# Side-chain substitutions in a minibinder against a WGR domain

The target is a WGR domain-containing protein from Candidatus Bandiella numerosa: MTNSLKYKAKYSSALPVIQSHLWKRYYFESKDRYYIVILQQDLFHEWSIIKCYGGKDNKLGNLIIQSCDSYDEAINEIEEIKKTRKAHKYVLKYRK

The starting design is an 88-residue minibinder: LSEEELMRLVREAESMDPEHPPLAISTASSKVPYVSKKNRRKIMRAIAKIMSRMLARELGGGASFRFRVRLASAAGDDEEEFEASASQ

Modelled complex:
């Protein structure tokens, strides 16, 4: 496939539509730990996942911001996180 | 979206209600290669502050939270460590 002839600019000055009704926030926890997952769009309206986890006693936590290529990819990641948290005996405390 | 305009949105988001995190808190995308290293650090700090406020509400108390913040992108990971305080 000849890329030089097919890349005739696919102009995209428009950002994806903001779909704030699809933004989700998941709060997982165990006795002494937390795992928060946020599904939202970033400044370029691209889907992203924010993961924040650590110990409830204010020890060093982790905060990871991850871009996703699509909503479907983000949802697939969320479902994998749910499985992993359940396997590690976390309980979903709250979903917004 | 200019770098200056982006940083203005980040500063506004830092002061907003944590129940509705702003669109500006995720900027690790490859679509913002023009953001300086200094400003990337400011964005990471702002995100840490927003998350610490959310944590304080969910866990109770106005404790400080330290985070190892990572912006995961195809170009590689940026990682910094921040301490952010929150009040109830």
């Amino acid at each position: 496939m000849t890329n030089s002839l097919k890349y005739k600019a696919k102009y995209s000055s428009a950002l994806p539509v903001i779909q704030s009704h699809l933004w989700k926030r998941y709060y997982f926890e165990s006795k002494d730990r937390y795992y928060i997952v946020i599904l939202q769009q970033d400044l370029f309206h691209e889907w992203s996942i924010i993961k924040c986890y650590g110990g409830k006693d204010n020890k060093l936590g982790n905060l990871i911001i991850q871009s996703c290529d699509s909503y479907d990819e983000a949802i697939n990641e969320i479902e994998e996180i749910k499985k992993t948290r359940k396997a590690h005996k976390y309980v979903l405390k709250y979903r917004k | 979206l200019s770098e200056e305009e982006l940083m203005r949105l980040v500063r506004e988001a830092e002061s907003m209600d944590p129940e509705h995190p702003p669109l500006a808190i995720s900027t690790a995308s490859s679509k913002v290669p023009y953001v300086s290293k200094k400003n990337r650090r400011k964005i990471m700090r702002a995100i840490a502050k927003i998350m610490s406020r959310m944590l304080a509400r969910e866990l109770g108390g106005g404790a400080s939270f330290r985070f190892r913040v990572r912006l995961a992108s195809a170009a590689g990971d940026d990682e910094e460590e921040f301490e952010a305080s929150a009040s109830q």

In the starting complex, the binder's first strand pairs with the target strand that runs from G61 to I65. Its second helix lies across the target's sheet, over Y34, I36, I38, C52 and L63, while its first helix and adjoining loops meet target Q40, D42, L43 and F44. All structures here are computed, and every effect on binding is inferred from their interface scores, not measured. Substitutions are always in the binder, and each variant is compared with the working design, the best so far.

Variant 1. L6→F, E19→L, L55→A and R68→L enter together. L6 rests on target L43, E19 grazes target R25, and L55 covers target Y34 and I36. R68 pairs its backbone with target G61 and L63 and hydrogen-bonds to N62. The variant scores far below the starting design. No reliable bound arrangement emerges, so the loss cannot be traced to any one substitution.

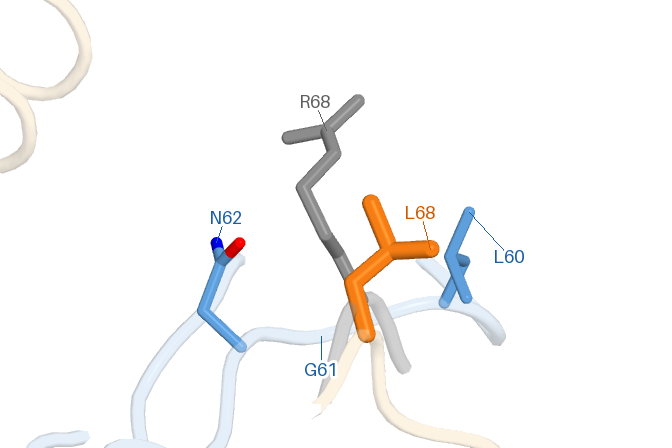
R68→L beside target L60, G61 and N62, with the old side chain gray, the new one orange and target residues blue. The close-ups each come from a single predicted structure, whose polar contacts are dashed; the description keeps to bonds found in a majority of the models.

Variant 2. F67→Y and R68→K alter neighboring strand positions. F67 lies against target C52, G61 and L63, and R68 makes the hydrogen bonds just described. Predicted binding is greatly reduced, and the binder's placement is uncertain. Tyrosine may bring a hydroxyl into a largely nonpolar spot, although the lysine could also contribute.

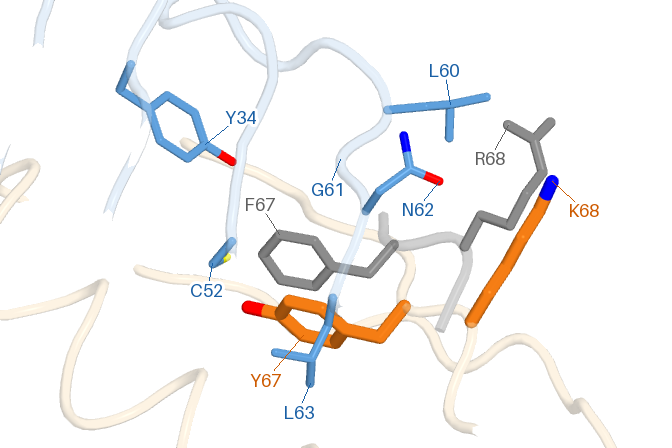
F67→Y and R68→K with target Y34, C52 and L60 through L63.

Variant 3. F67→Y is combined with the loop substitutions P21→Y, L23→Y and I25→H. P21 brushes target W23, R25 and Q40, L23 contacts target L43, and I25 just reaches target Q40. The combination is predicted to be strongly deleterious and yields no trustworthy complex. Y67 is common to this variant and the previous one, which makes it a suspect without isolating it.

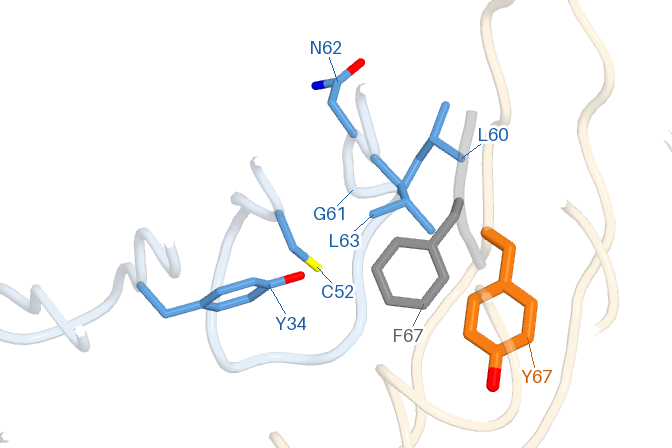
F67→Y laid onto the earlier design's pose, near target C52, G61 and L63.

Variant 4. The substitutions are E58→A, A63→R, F65→I and A72→S. E58 leans on target Y27, A63 and F65 meet target N58 (A63 only faintly), and A72 shares a backbone hydrogen bond with target I65. This variant is far inferior by the score. With no dependable model of the complex, the cause remains open.

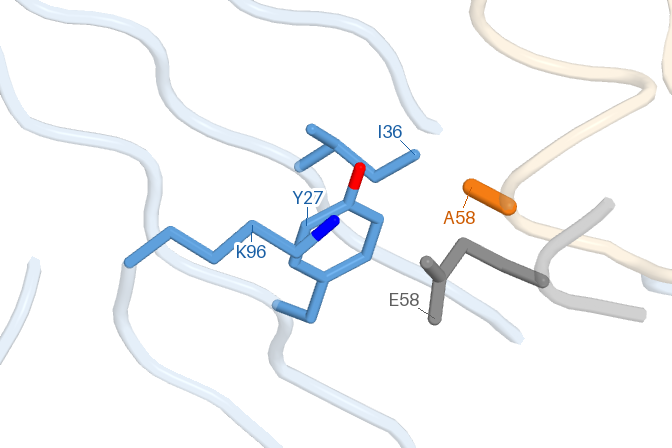
E58→A laid onto the earlier design's pose, with target Y27, I36 and K96.

Variant 5. R66→T and R70→T shorten two strand residues. R66 contacts target L60 and pairs with G61, while R70 contacts target I64 and pairs with L63 and I65. Predicted binding is essentially unchanged, and the starting design stays. Both threonines preserve the backbone pairing. T66 keeps its contact and adds a bond to target K59, whereas T70 loses target I64. Threonine suits β-strands, and these positions seem to need the backbone more than the arginine.

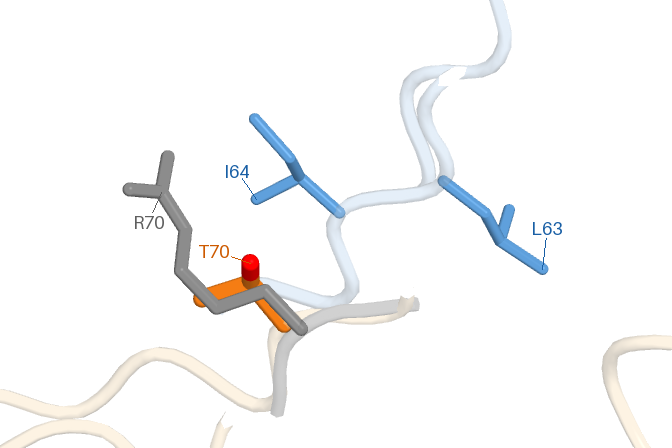
R70→T next to target L63 and I64.

Variant 6. A24→T and T27→L fall in a binder loop, where A24 scarcely reaches target L43 and T27 has no lasting target contact. The modelled interaction gets stronger, and this becomes the working design. T24 now lies against target Q40 and D42 and forms a backbone hydrogen bond with L43. L27 still has no steady partner, but binder K31 gains a salt bridge to target E46. The pair plausibly seats the loop more closely against this acidic part of the target.

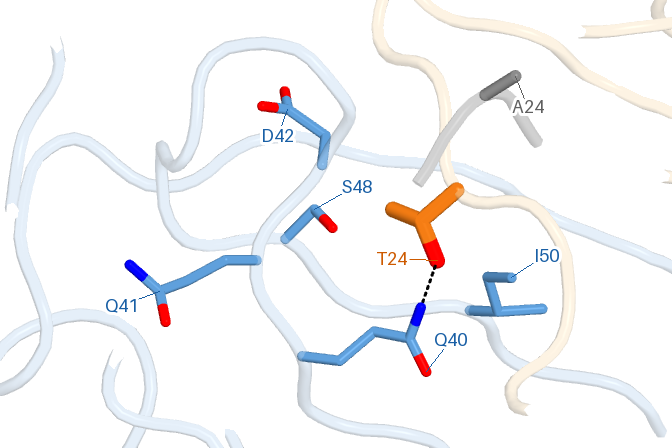
A24→T with target Q40, Q41, D42, S48 and I50, the old binder laid onto the new pose.

Variant 7. F65→L and E81→D shrink residues that touch target N58 and L60, respectively. The result scores far below the working design. L65 only grazes target K59, and D81 has no steady contact. The second helix also trades partners: binder I47, M51 and L55 lose target L63, C52 and Y34, respectively, while M51 gains I50 and L55 gains C52. The smaller side chains may let the helix settle differently.

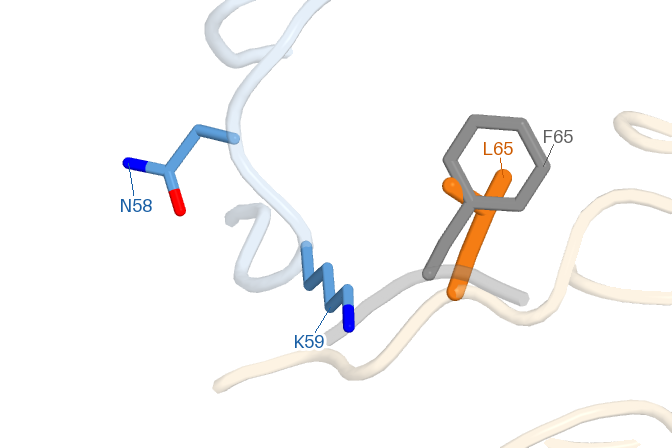
F65→L near target N58 and K59.

Variant 8. M51→G is paired with L71→F. M51 reaches from the second helix to target I36, I38, C52 and L63, and L71 sits on target I65. The modelled interaction gets much weaker. F71 still meets I65, but G51 loses the whole hydrophobic patch. New contacts from binder L55 to target C52 and binder E58 to target R25 do not compensate. Glycine is the likelier cause, since it leaves a gap and tends to destabilize helices.

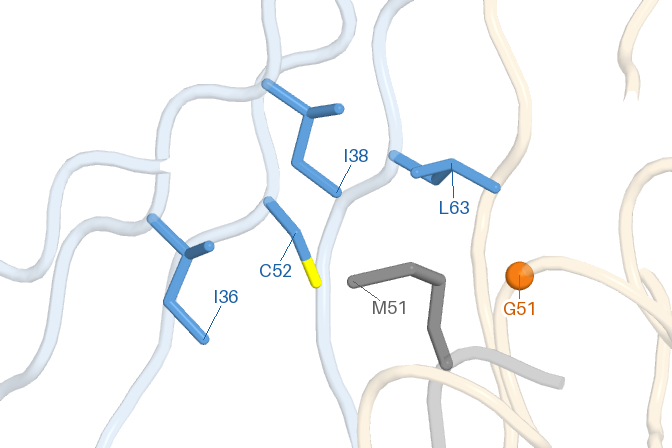
M51→G over target I36, I38, C52 and L63.

Variant 9. L59→V changes a helix residue that now has no steady target contact, and A72→G changes one whose backbone bonds to target I65. Predicted binding is reduced. V59 brushes target Y27 and G72 keeps the bond, so the contacts offer no explanation. Valine's modest helix propensity or glycine's flexibility might be responsible.

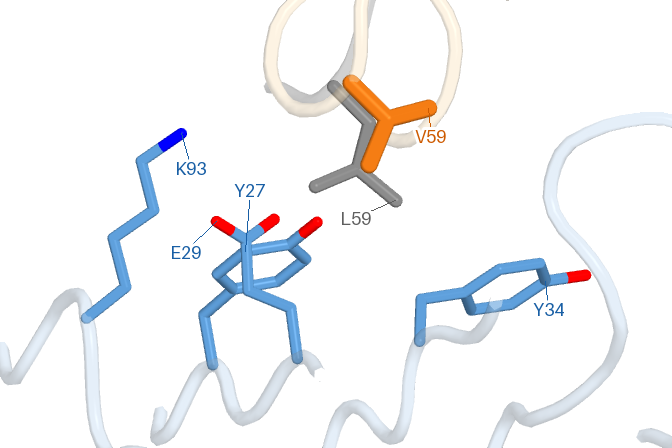
L59→V with target Y27, E29, Y34 and K93.

Variant 10. M54→F and E81→Q replace a helix residue lying on target R25 and I38 and a strand residue touching target L60. The variant is inferior by the score. F54 retains both partners, while Q81 loses L60. Some peripheral contacts appear, but binder I47 leaves target L63 and binder L55 leaves target Y34. The rigid ring may fit beneath the helix less well than flexible methionine.

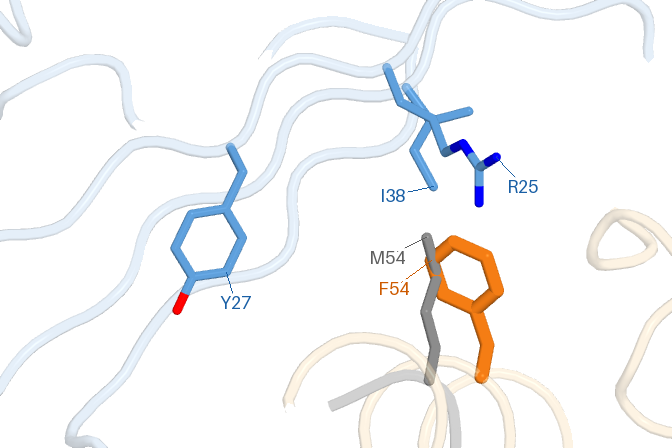
M54→F against target R25, Y27 and I38.

Variant 11. T24→Y and F67→Q affect separate parts of the interface. T24 engages target Q40, D42 and L43, and F67 covers target C52, G61 and L63. Predicted binding drops sharply, with no convincing docked structure. Tyrosine could crowd the loop, but this is also another large loss accompanying a more polar residue at position 67.

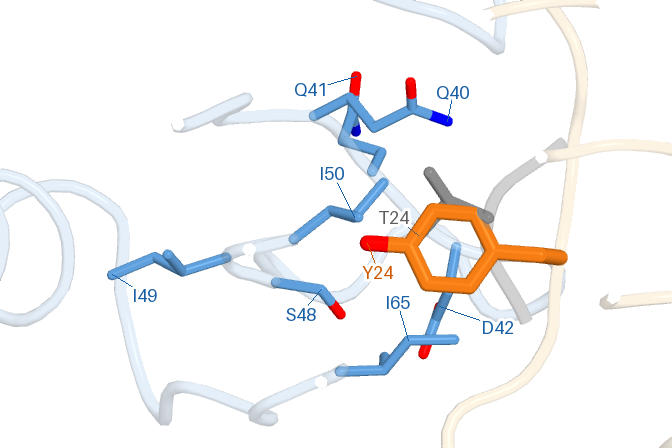
T24→Y among target Q40, Q41, D42, S48, I50 and I65.

Variant 12. S26→D is made with R70→K. In the working design, S26 touches and hydrogen-bonds to target S67, while R70 pairs with the target strand and contacts I64. The pair is predicted to be highly deleterious. D26 keeps the serine's contacts, and K70 loses only I64, as T70 did without apparent cost in variant 5. The contacts therefore explain little, though a negative charge near target D42 and E46 may be unfavorable.

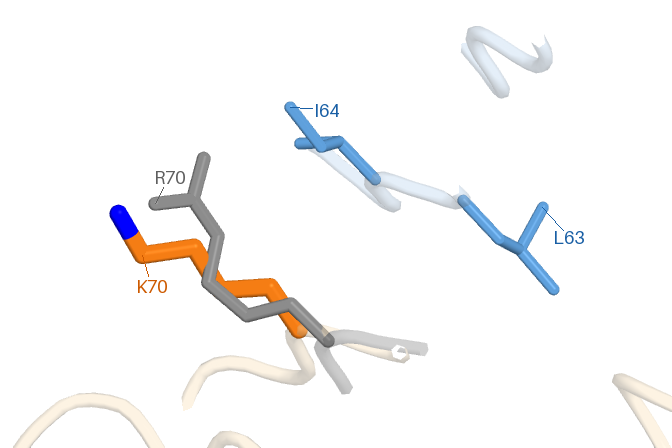
R70→K beside target L63 and I64.

Variant 13. S64→D and E81→F replace residues that meet target N58 faintly and target L60 more fully, respectively. The combination is predicted to be neutral and is not carried forward. D64 makes a hydrogen bond involving the backbone with target N58, binder F67 adds target N62, and F81 loses L60. That last contact seems dispensable, which shifts suspicion toward L65 in variant 7 and F54 in variant 10.

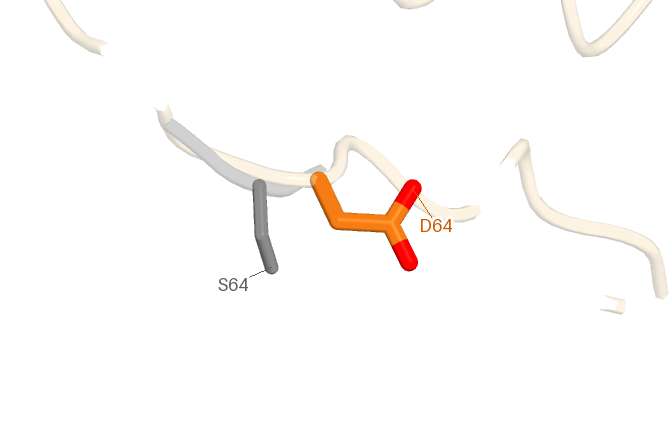
S64→D, with no target residue close enough to be drawn.

Variant 14. Y34→F, A63→R, R66→H and A72→L are introduced together. Binder Y34 and A63 have no steady target contact, R66 meets target L60 and G61, and A72 bonds to the backbone of target I65. Predicted binding is improved, and all four pass into the working design. F34 stays off the interface, R63 hydrogen-bonds to the backbone of target K56, and H66 adds backbone pairing with target K59. L72 lies on target I64 and Q66 and extends the pairing to S67. A longer strand pairing, secured at both ends, probably helps, although individual credit cannot be assigned.

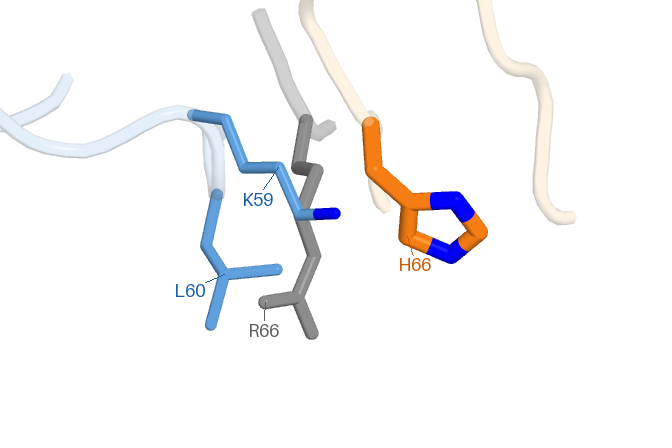
R66→H alongside target K59 and L60.

Variant 15. S26→K and K31→L change the binder loop. S26 now hydrogen-bonds to target S48 and touches I50 and I65, while K31 forms salt bridges with target D42 and E46 and lies on F44. The variant scores well below the working design, by a large margin. K26 contacts only target D42, L31 barely reaches target L43 and F44, and binder L27 and V32 both lose F44. Leucine cannot replace the salt bridges, and lysine may be too long for the serine's niche.

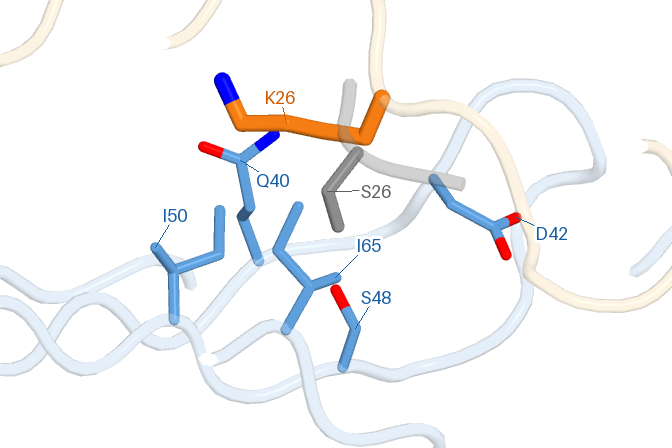
S26→K with target Q40, D42, S48, I50 and I65.

Variant 16. E5→Q alters a residue away from the target, and R63→F replaces the one that hydrogen-bonds to the backbone of target K56. The modelled interaction gets weaker. Neither new residue makes a steady contact. Phenylalanine has no side-chain donor, so the missing hydrogen bond is the simplest explanation.

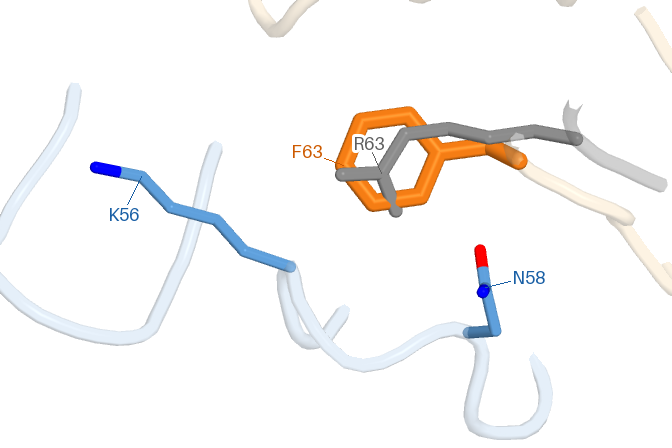
R63→F near target K56 and N58.

Variant 17. L1→K and L55→A remove two leucines, the first lying on target F44 and the second on target Y34 and I36. The substitutions are predicted to be deleterious. K1 loses its partner, A55 hardly reaches either of its own, and binder M51 exchanges target I36 for I50. Reduced hydrophobic coverage is the probable cause, consistent with variant 1, which also carries A55.

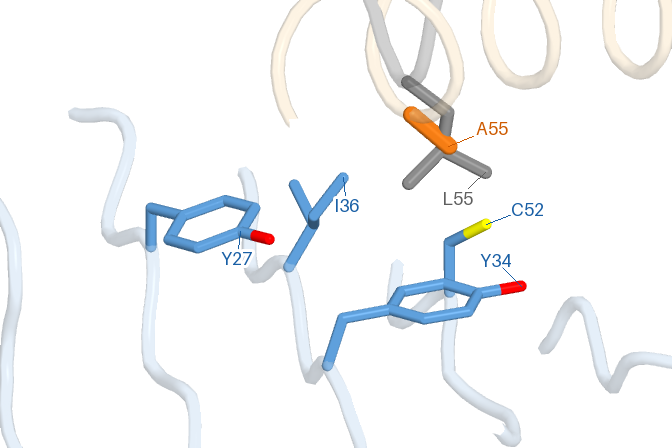
L55→A over target Y27, Y34, I36 and C52.

Variant 18. H20→Y and L71→F replace a loop residue with no steady target contact and a strand residue resting on target I65. The variant is superior by the score and becomes the working design. Y20 lightly touches target W23 and R25, and F71 stays on I65, while binder M44 and I47 lose I65 and binder S26 loses target I50. These contacts do not clearly explain the gain. Its tolerance of F71 does support attributing the loss in variant 8 to G51.

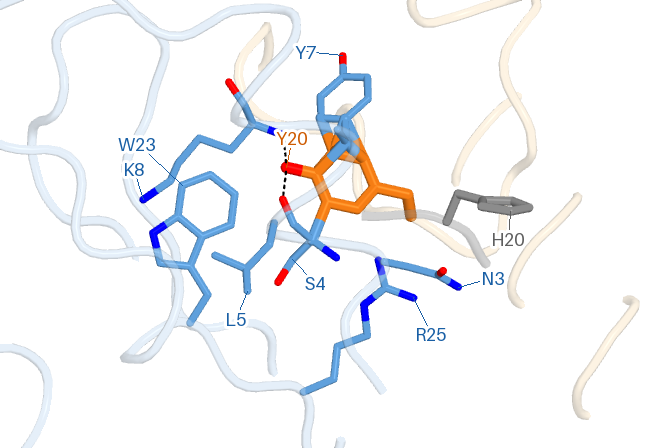
H20→Y with target W23, R25 and nearby N-terminal residues, the old binder laid onto the new pose.

This last variant is the best overall. It carries H20→Y, A24→T, T27→L, Y34→F, A63→R, R66→H, L71→F and A72→L, and scores far above the starting design, with a confidently predicted interface. Its sequence is: LSEEELMRLVREAESMDPEYPPLTISLASSKVPFVSKKNRRKIMRAIAKIMSRMLARELGGGRSFHFRVRFLSAAGDDEEEFEASASQ

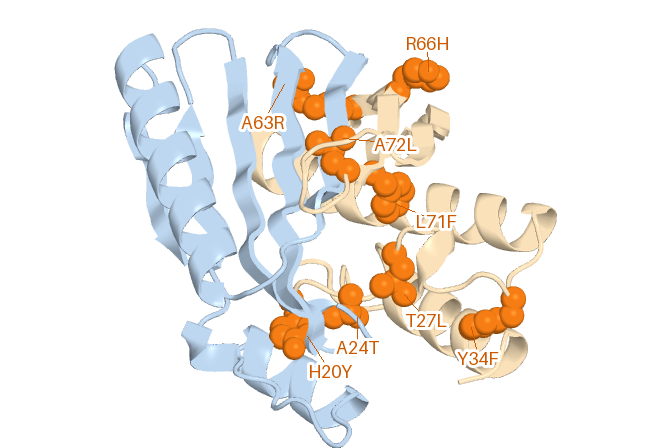
The final complex, with the target pale blue, the binder pale orange and side chains that differ from the start as orange spheres.

The predictions favor a binder that engages three parts of this target. The first is the strand from K59 to S67, paired through the backbone of binder residues 66, 68, 70 and 72. Side chains can vary at 66 and 70, while the favored design has phenylalanine at 67 and 71, leucine at 72, and an arginine donor at 63 for the backbone of target K56. The second is the hydrophobic face around target Y34, I36, C52 and L63, which suits binder M51 and L55, with flexible M54 beside them on target R25. The third is the stretch from target Q40 to E46, where the predictions favor threonine at binder position 24, a small uncharged residue at 26, nonpolar side chains against target L43 and F44, and lysine at 31 facing the acidic pair.

The changes to avoid, all inferred from combined substitutions, are polar groups at binder position 67, truncation at 51 or 55, a ring at 54, a smaller residue at 65, a charge at 26, and loss of the basic side chains at 31 and 63.